The target is a transglycosylase SLT domain-containing protein from an Acidimicrobiia bacterium.

Target sequence: MSAVMLGALSYMSASSQSIYPAEVERWRALVLEVFPEDEVHDVLSVMECESYGDPSVRYMEEWGQESVGLLQINEGWLTGWGDEEWAVRGHDGQSVNLEDPSTNLRAAAFIRHYERVNEKDDWSQWACQP

Starting binder: MKVDELIEEVREAILNNEDKVDFEDGDKKIEVYILKTPHIILIIKINGKVFPSIELMLKKFEDEEEYIDDVLDNFKDRLLKALEKVK

The two are predicted to dock like this:
């Protein structure tokens, strides 16, 4: 075993040493592009429970809207739950594709920051908790 | 109105990795909450009321200064709309 492998084993940072499935672990680099480094564990934990790392997962909620993608963002956010001022929108009116991994994670980061500003638990909008 | 002064305080806070700007303008207490992920997320609170500034920055920027300028242009538009609603 090389010195590089020994370092990886002692730190538990390699995907083969991860507590997450490979399907989820593959998104670590993208999560780091969107969330602070110290939150990556929480994000991957929620992702595993919500979608198992599948960006195409859709779940029809009881109220008739779908939750979509890696972090299961509800499509109600795209209309602001009936209040256009709260709608998650793309810059300059670009359409928002919640199946796009980067877009899904960015929407989640915004929603979570909004929860924090309202003095709620960071993950209160998610059934799965880190 | 001192909108440009607030915008410059927010720019400085982003550059100094601060997470909040408090600003007073007459009878308005403005709080700007800053989350600096690889993306910059700003949320406005005026006299305790949260005003959404929810637009996803789907555009890639190679220059941090250009990115911050774009973020602040969007923020300014949102701030002006929020100020109109407080009256």

All structures and binding effects here come from computation rather than measurement.

## Loop position 52

What does P52H do, replacing a binder proline that rests on the target's Glu85 and Trp86?

Result: Predicted binding holds steady, so the starting design stays. His52 adds a backbone hydrogen bond to target Glu85 and reaches Phe110 and Tyr114, but binder Ile54 loses its packing, perhaps cancelling the gain.

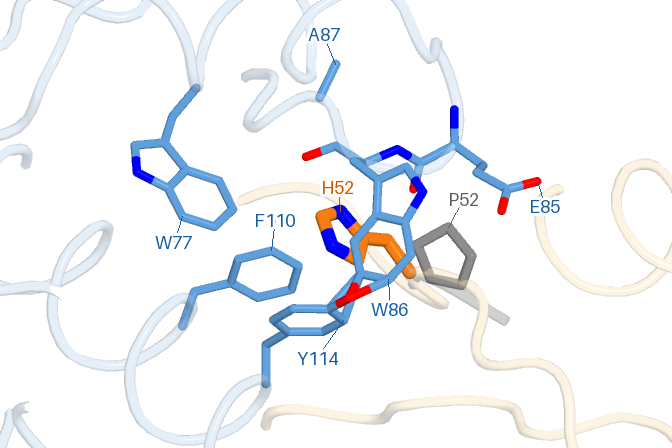
P52H near target Glu85 and Trp86, with the old side chain gray, the new one orange and the target's residues blue. Only one of the repeated predictions is pictured each time, with dashes for its possible hydrogen bonds; the text follows the consensus of the predictions, so the two can differ.

## Leu56 and other sites

How do Y33P, K45Q, L56N and K85R fare together? Binder Leu56 nestles among the target's Val88, Val96, Arg106, Ala107 and Phe110. Tyr33 and, faintly, Lys45 touch target Val117, while Lys85 pairs with target Glu85.

Result: The variant is predicted to diminish binding and is dropped. No reliable pose emerges. Proline in a strand and polar asparagine in a greasy pocket are both plausible causes.

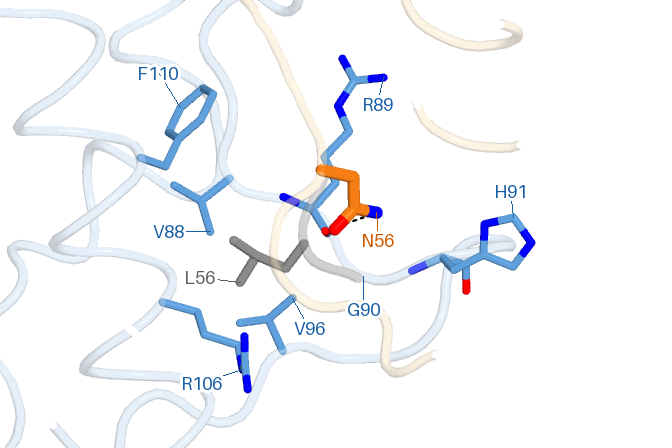
L56N beside target Val88, Val96 and Phe110.

## Strand position 35

What happens with L35E, where the binder's leucine leans on target His113?

Result: This change is predicted to boost binding, giving the best design so far. Glu35 keeps the His113 contact and forms a salt bridge with target Arg112, which probably outweighs repulsion from target Glu39.

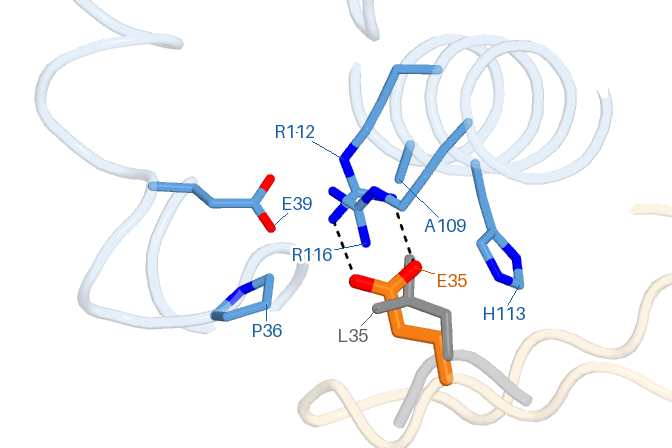
L35E with target Glu39, Arg112 and His113.

## In and around the fourth strand

What about P52R, S53K and L56V? Binder Pro52 and Ser53 meet target Glu85, while Leu56 touches target Val88 and Ala107 and makes backbone hydrogen bonds with Arg89 and His91.

Result: Predicted binding falls sharply, and the changes are discarded. The model cannot place the binder reliably. Valine may underfill the pocket, though the new positive charges could also be responsible.

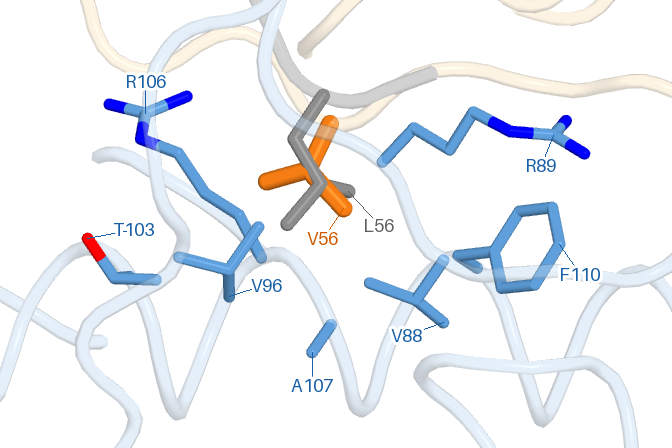
L56V among target Val88, Ala107 and Phe110.

## Rearranging charges

How does the binder take T37R, K45E, E55K and L58E? Its Thr37 hydrogen-bonds to target Val34's backbone, and Glu55 to His91. Lys45 grazes target Val117 and Glu119, and Leu58 lies against Gln94 and Thr103.

Result: The set is predicted to diminish binding greatly and is rejected. The pose is uncertain, but Glu45 near target Glu119 and Lys55 near target Arg89 could both bring like charges together.

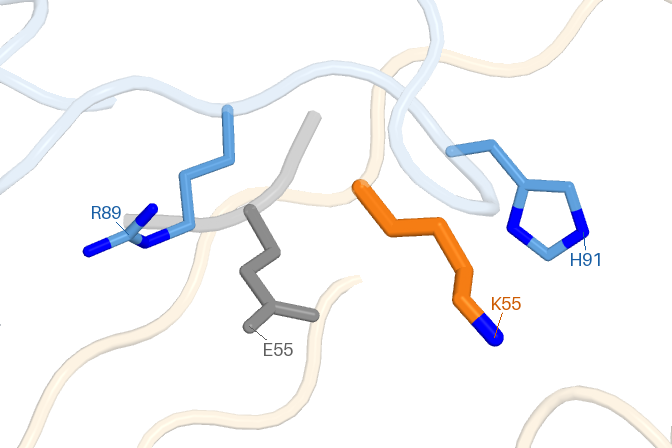
E55K near target Arg89 and His91.

## A glycine and three arginines

What follows from H39G, K45R, K49R and I54R? Binder His39 hydrogen-bonds to target Glu33 and Arg106, and Ile54 sits on Val88 and Phe110. Lys45 only brushes the target, and Lys49 has no lasting contact.

Result: A steep drop in binding is predicted, so none is kept. No dependable pose forms. Arginine at 54 may suit its hydrophobic surroundings poorly, but it is not tested alone.

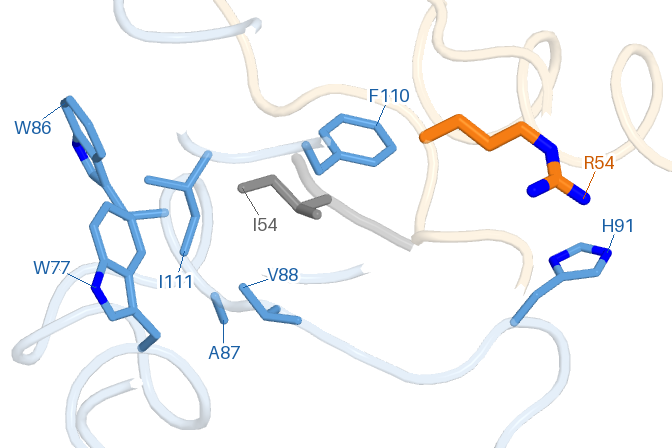
I54R laid onto the earlier design's pose, near target Val88 and Phe110.

## Rings and an asparagine

Do Y33W, H39F, I54N and K85H matter? The binder's original residues touch, respectively, the target's Val117, Arg106, Val88 with Phe110, and Glu85.

Result: Predicted binding barely moves, and the L35E design stays. Trp33 still covers Val117, and Phe39 trades hydrogen bonds for packing. Asn54 retains only its backbone bond to target Arg89, and His85 loses the salt bridge. Gains may mask losses.

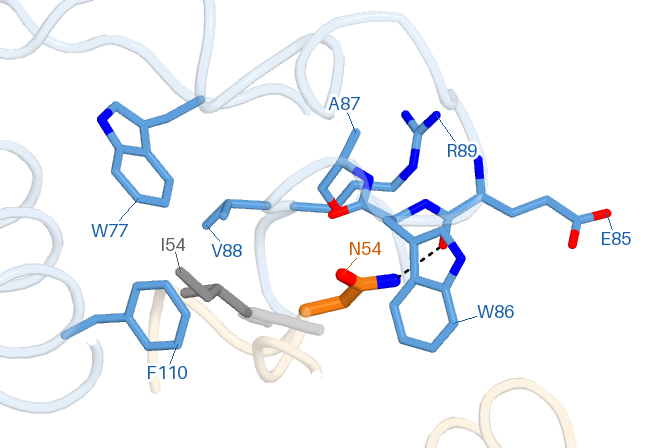
I54N beside target Val88, Arg89 and Phe110.

## Facing the target's helix

What comes of H39F, I41L and I43V? Besides His39 at target Arg106, these involve binder Ile41 and Ile43, which together cover the target's Ala109, Phe110, His113, Tyr114 and Val117.

Result: The variant is predicted to leave binding about the same and is not adopted. Phe39 rests on target Val34 and Arg106, Leu41 keeps its partners, and Val43 lets go of Phe110 and Tyr114. Modest hydrophobic swaps seem tolerated.

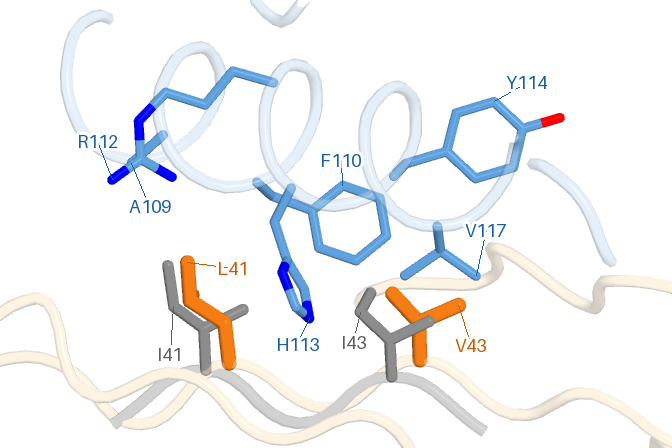
I41L and I43V against target Phe110, His113 and Val117.

## Around target His91

What is the effect of E55D, K59I and D70E? Binder Glu55 hydrogen-bonds to target His91, while Lys59 and Asp70 lie near target Asp92.

Result: No real shift in binding is predicted, so these are left behind. The shorter Asp55 loses the His91 bond and Glu70 gains one, possibly compensating. Ile59 only skims target Arg106.

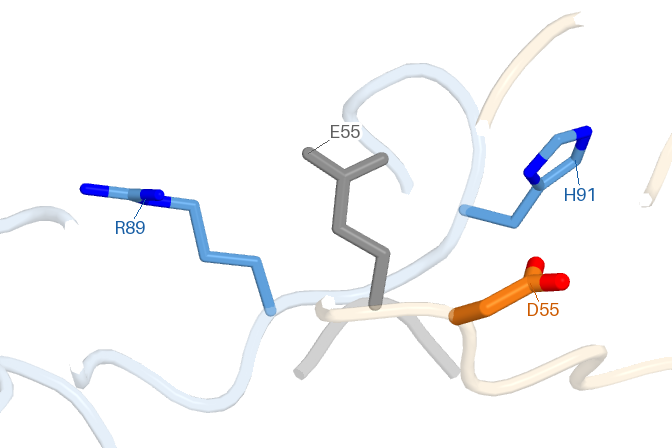
E55D near target Arg89 and His91.

## Strand position 43

What does I43A do, trimming a binder side chain that presses on target Phe110, His113, Tyr114 and Val117?

Result: It is predicted to boost binding greatly and becomes the best design so far. Ala43 touches only Tyr114 and Val117, while binder Lys45 now packs against Val117 and Glu35 hydrogen-bonds to His113. Less bulk may let the sheet settle against the target's helix, with the earlier valine perhaps still too large.

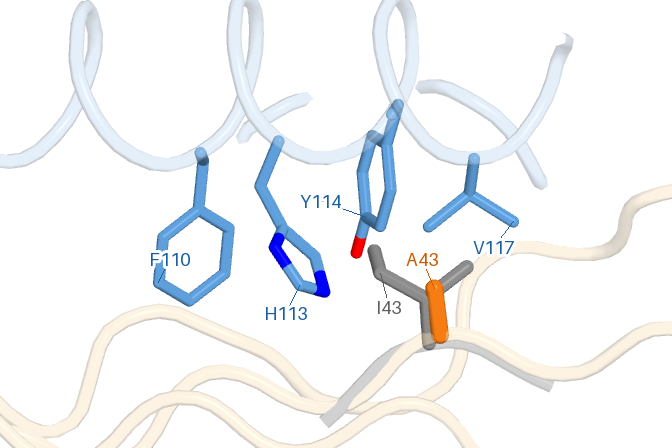
I43A facing target Tyr114 and Val117.

## Positions 45, 51, 55 and 57

How do K45R, F51M, E55Y and M57A perform? Binder Lys45 engages target Val117 and Glu119, and Phe51 grazes Trp86. Glu55 lies against target Arg89 and His91, and Met57 against His91.

Result: The combination is predicted to diminish binding severely and is set aside. Arg45 keeps the polar contacts and Met51 remains marginal. Tyr55 holds His91 but leaves Arg89, and Ala57 no longer packs on His91. Losing an acid near Arg89 may contribute.

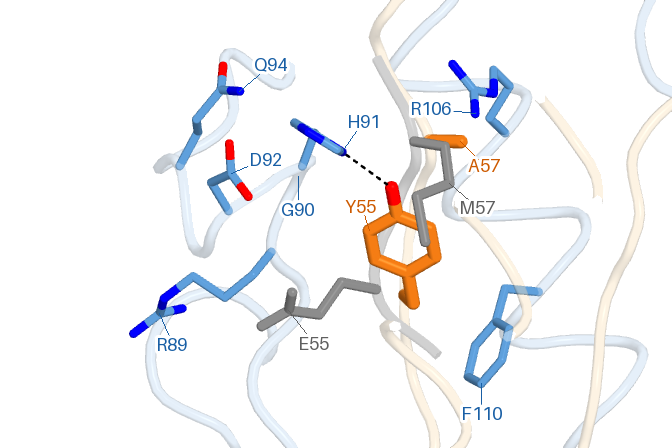
E55Y and M57A around target Arg89, Gly90 and His91.

## Positions 54, 55, 57 and 74

What about I54A, E55F, M57N and N74V? Binder Ile54 touches target Phe110, and the other three residues all meet target His91.

Result: Weaker binding is predicted, and the I43A design stays. Ala54 gains contact with target Tyr114, but Phe55 cannot hydrogen-bond to His91, and Asn57 and Val74 largely withdraw from it. That looser grip may explain the decline.

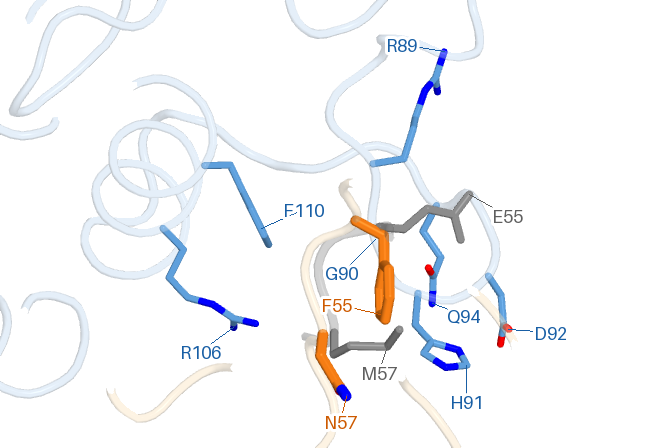
E55F and M57N near target Arg89 and His91.

## Loop position 38 and outlying sites

What do D22E, P38D and F61Y bring? Binder Pro38 just brushes target Glu33, while Asp22 and Phe61 make no persistent contact.

Result: Together they are predicted to boost binding, and all are carried forward. Asp38 forms a backbone hydrogen bond with Glu33 despite their like charges, and binder Glu35 gains a salt bridge to target Arg116. Glu22 and Tyr61 remain off the interface, so the loop change is the likeliest contributor, though it is not isolated.

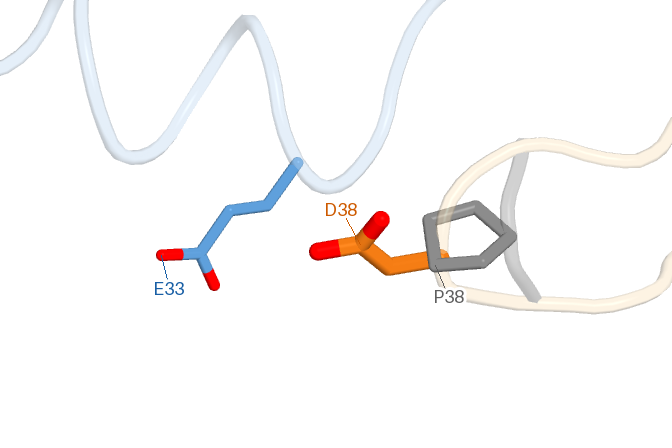
P38D next to target Glu33.

## The binder's first helix

Does V3I matter, at a binder position with no regular target contact?

Result: Predicted binding is essentially unchanged, and Val3 stays. Ile3 also sits away from the target, which probably explains it.

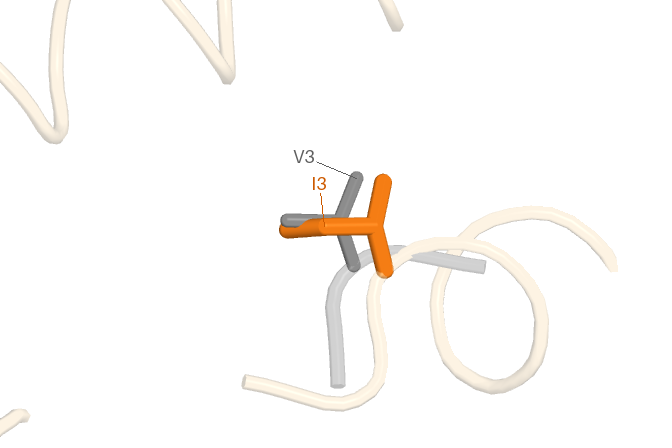
V3I, with no target residue close enough to draw.

## Positions 33, 39, 57 and 58

How do Y33F, H39Q, M57N and L58F work together? Binder Tyr33 touches target Val117, His39 hydrogen-bonds to Arg106, Met57 rests on His91, and Leu58 meets Gln94 and Val96.

Result: The variant is predicted to boost binding and becomes the best design so far. Gln39 bonds to target Arg106's backbone and reaches Phe110, while Phe58 spans Gln94 and Thr103. Phe33 and Asn57 preserve the old contacts. A closer fit around the helix may help, though no single change can be credited.

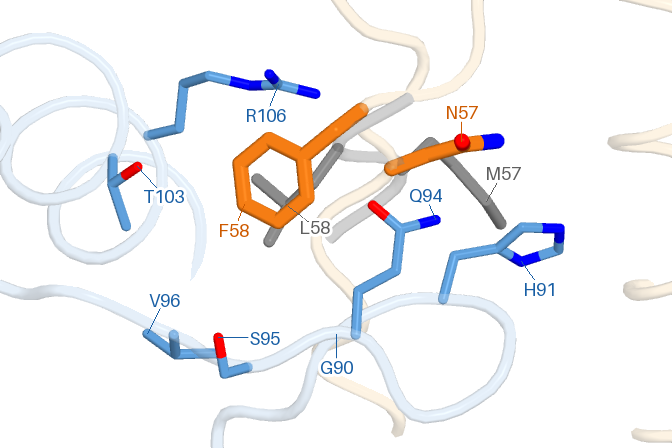
L58F and M57N near target His91, Gln94 and Thr103.

## Strand position 54

What does I54A do alone? Binder Ile54 now packs against target Val88, Phe110 and Tyr114, with a backbone hydrogen bond to Arg89.

Result: It is predicted to diminish binding markedly, so Ile54 stays. Alanine keeps only the Phe110 contact. Since asparagine was tolerated in an earlier combination, the site may need a medium-sized side chain more than isoleucine specifically.

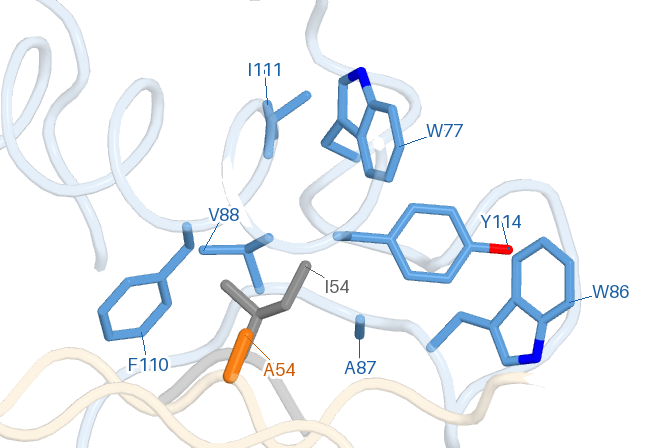
I54A among target Val88, Phe110 and Tyr114.

## What the predictions favor

The best design overall carries D22E, Y33F, L35E, P38D, H39Q, I43A, M57N, L58F and F61Y. Its interface is confidently modelled, and it is predicted to bind far better than the start.

Final binder: MKVDELIEEVREAILNNEDKVEFEDGDKKIEVFIEKTDQIILAIKINGKVFPSIELNFKKYEDEEEYIDDVLDNFKDRLLKALEKVK

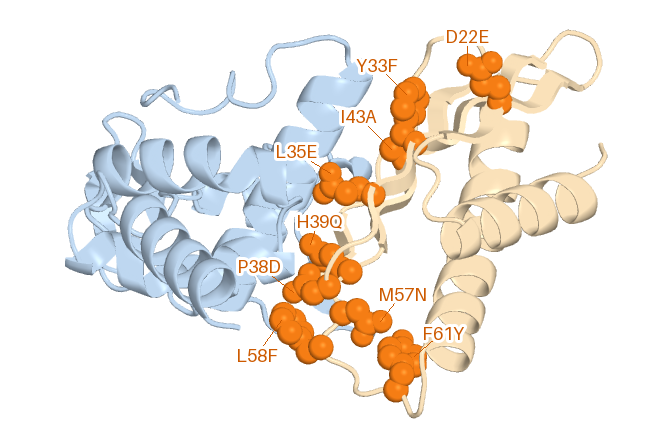
The final complex, with the target pale blue, the binder pale orange and the changed side chains as orange spheres.

The predictions favor a hydrophobic binder face with carefully sized side chains: isoleucine or leucine at 41, a small alanine at 43, and Ile54 and Leu56 over the target's Val88 and Phe110. Backbone hydrogen bonds from 54 and 56 tie that strand to target Arg89 and His91.

Around the rim, they favor an acid at binder position 35 facing target Arg112 and Arg116, a hydrogen-bonding partner for target His91 such as Glu55, and Lys45 near target Glu119. Asp38, Gln39 and Phe58 are supported only as parts of combinations.

The clearest things to avoid are bulk at binder position 43 and alanine at 54. Replacing Leu56, putting arginine at 54, or placing lysine or an aromatic ring at 55 also accompanies poorer predicted binding, though always alongside other changes.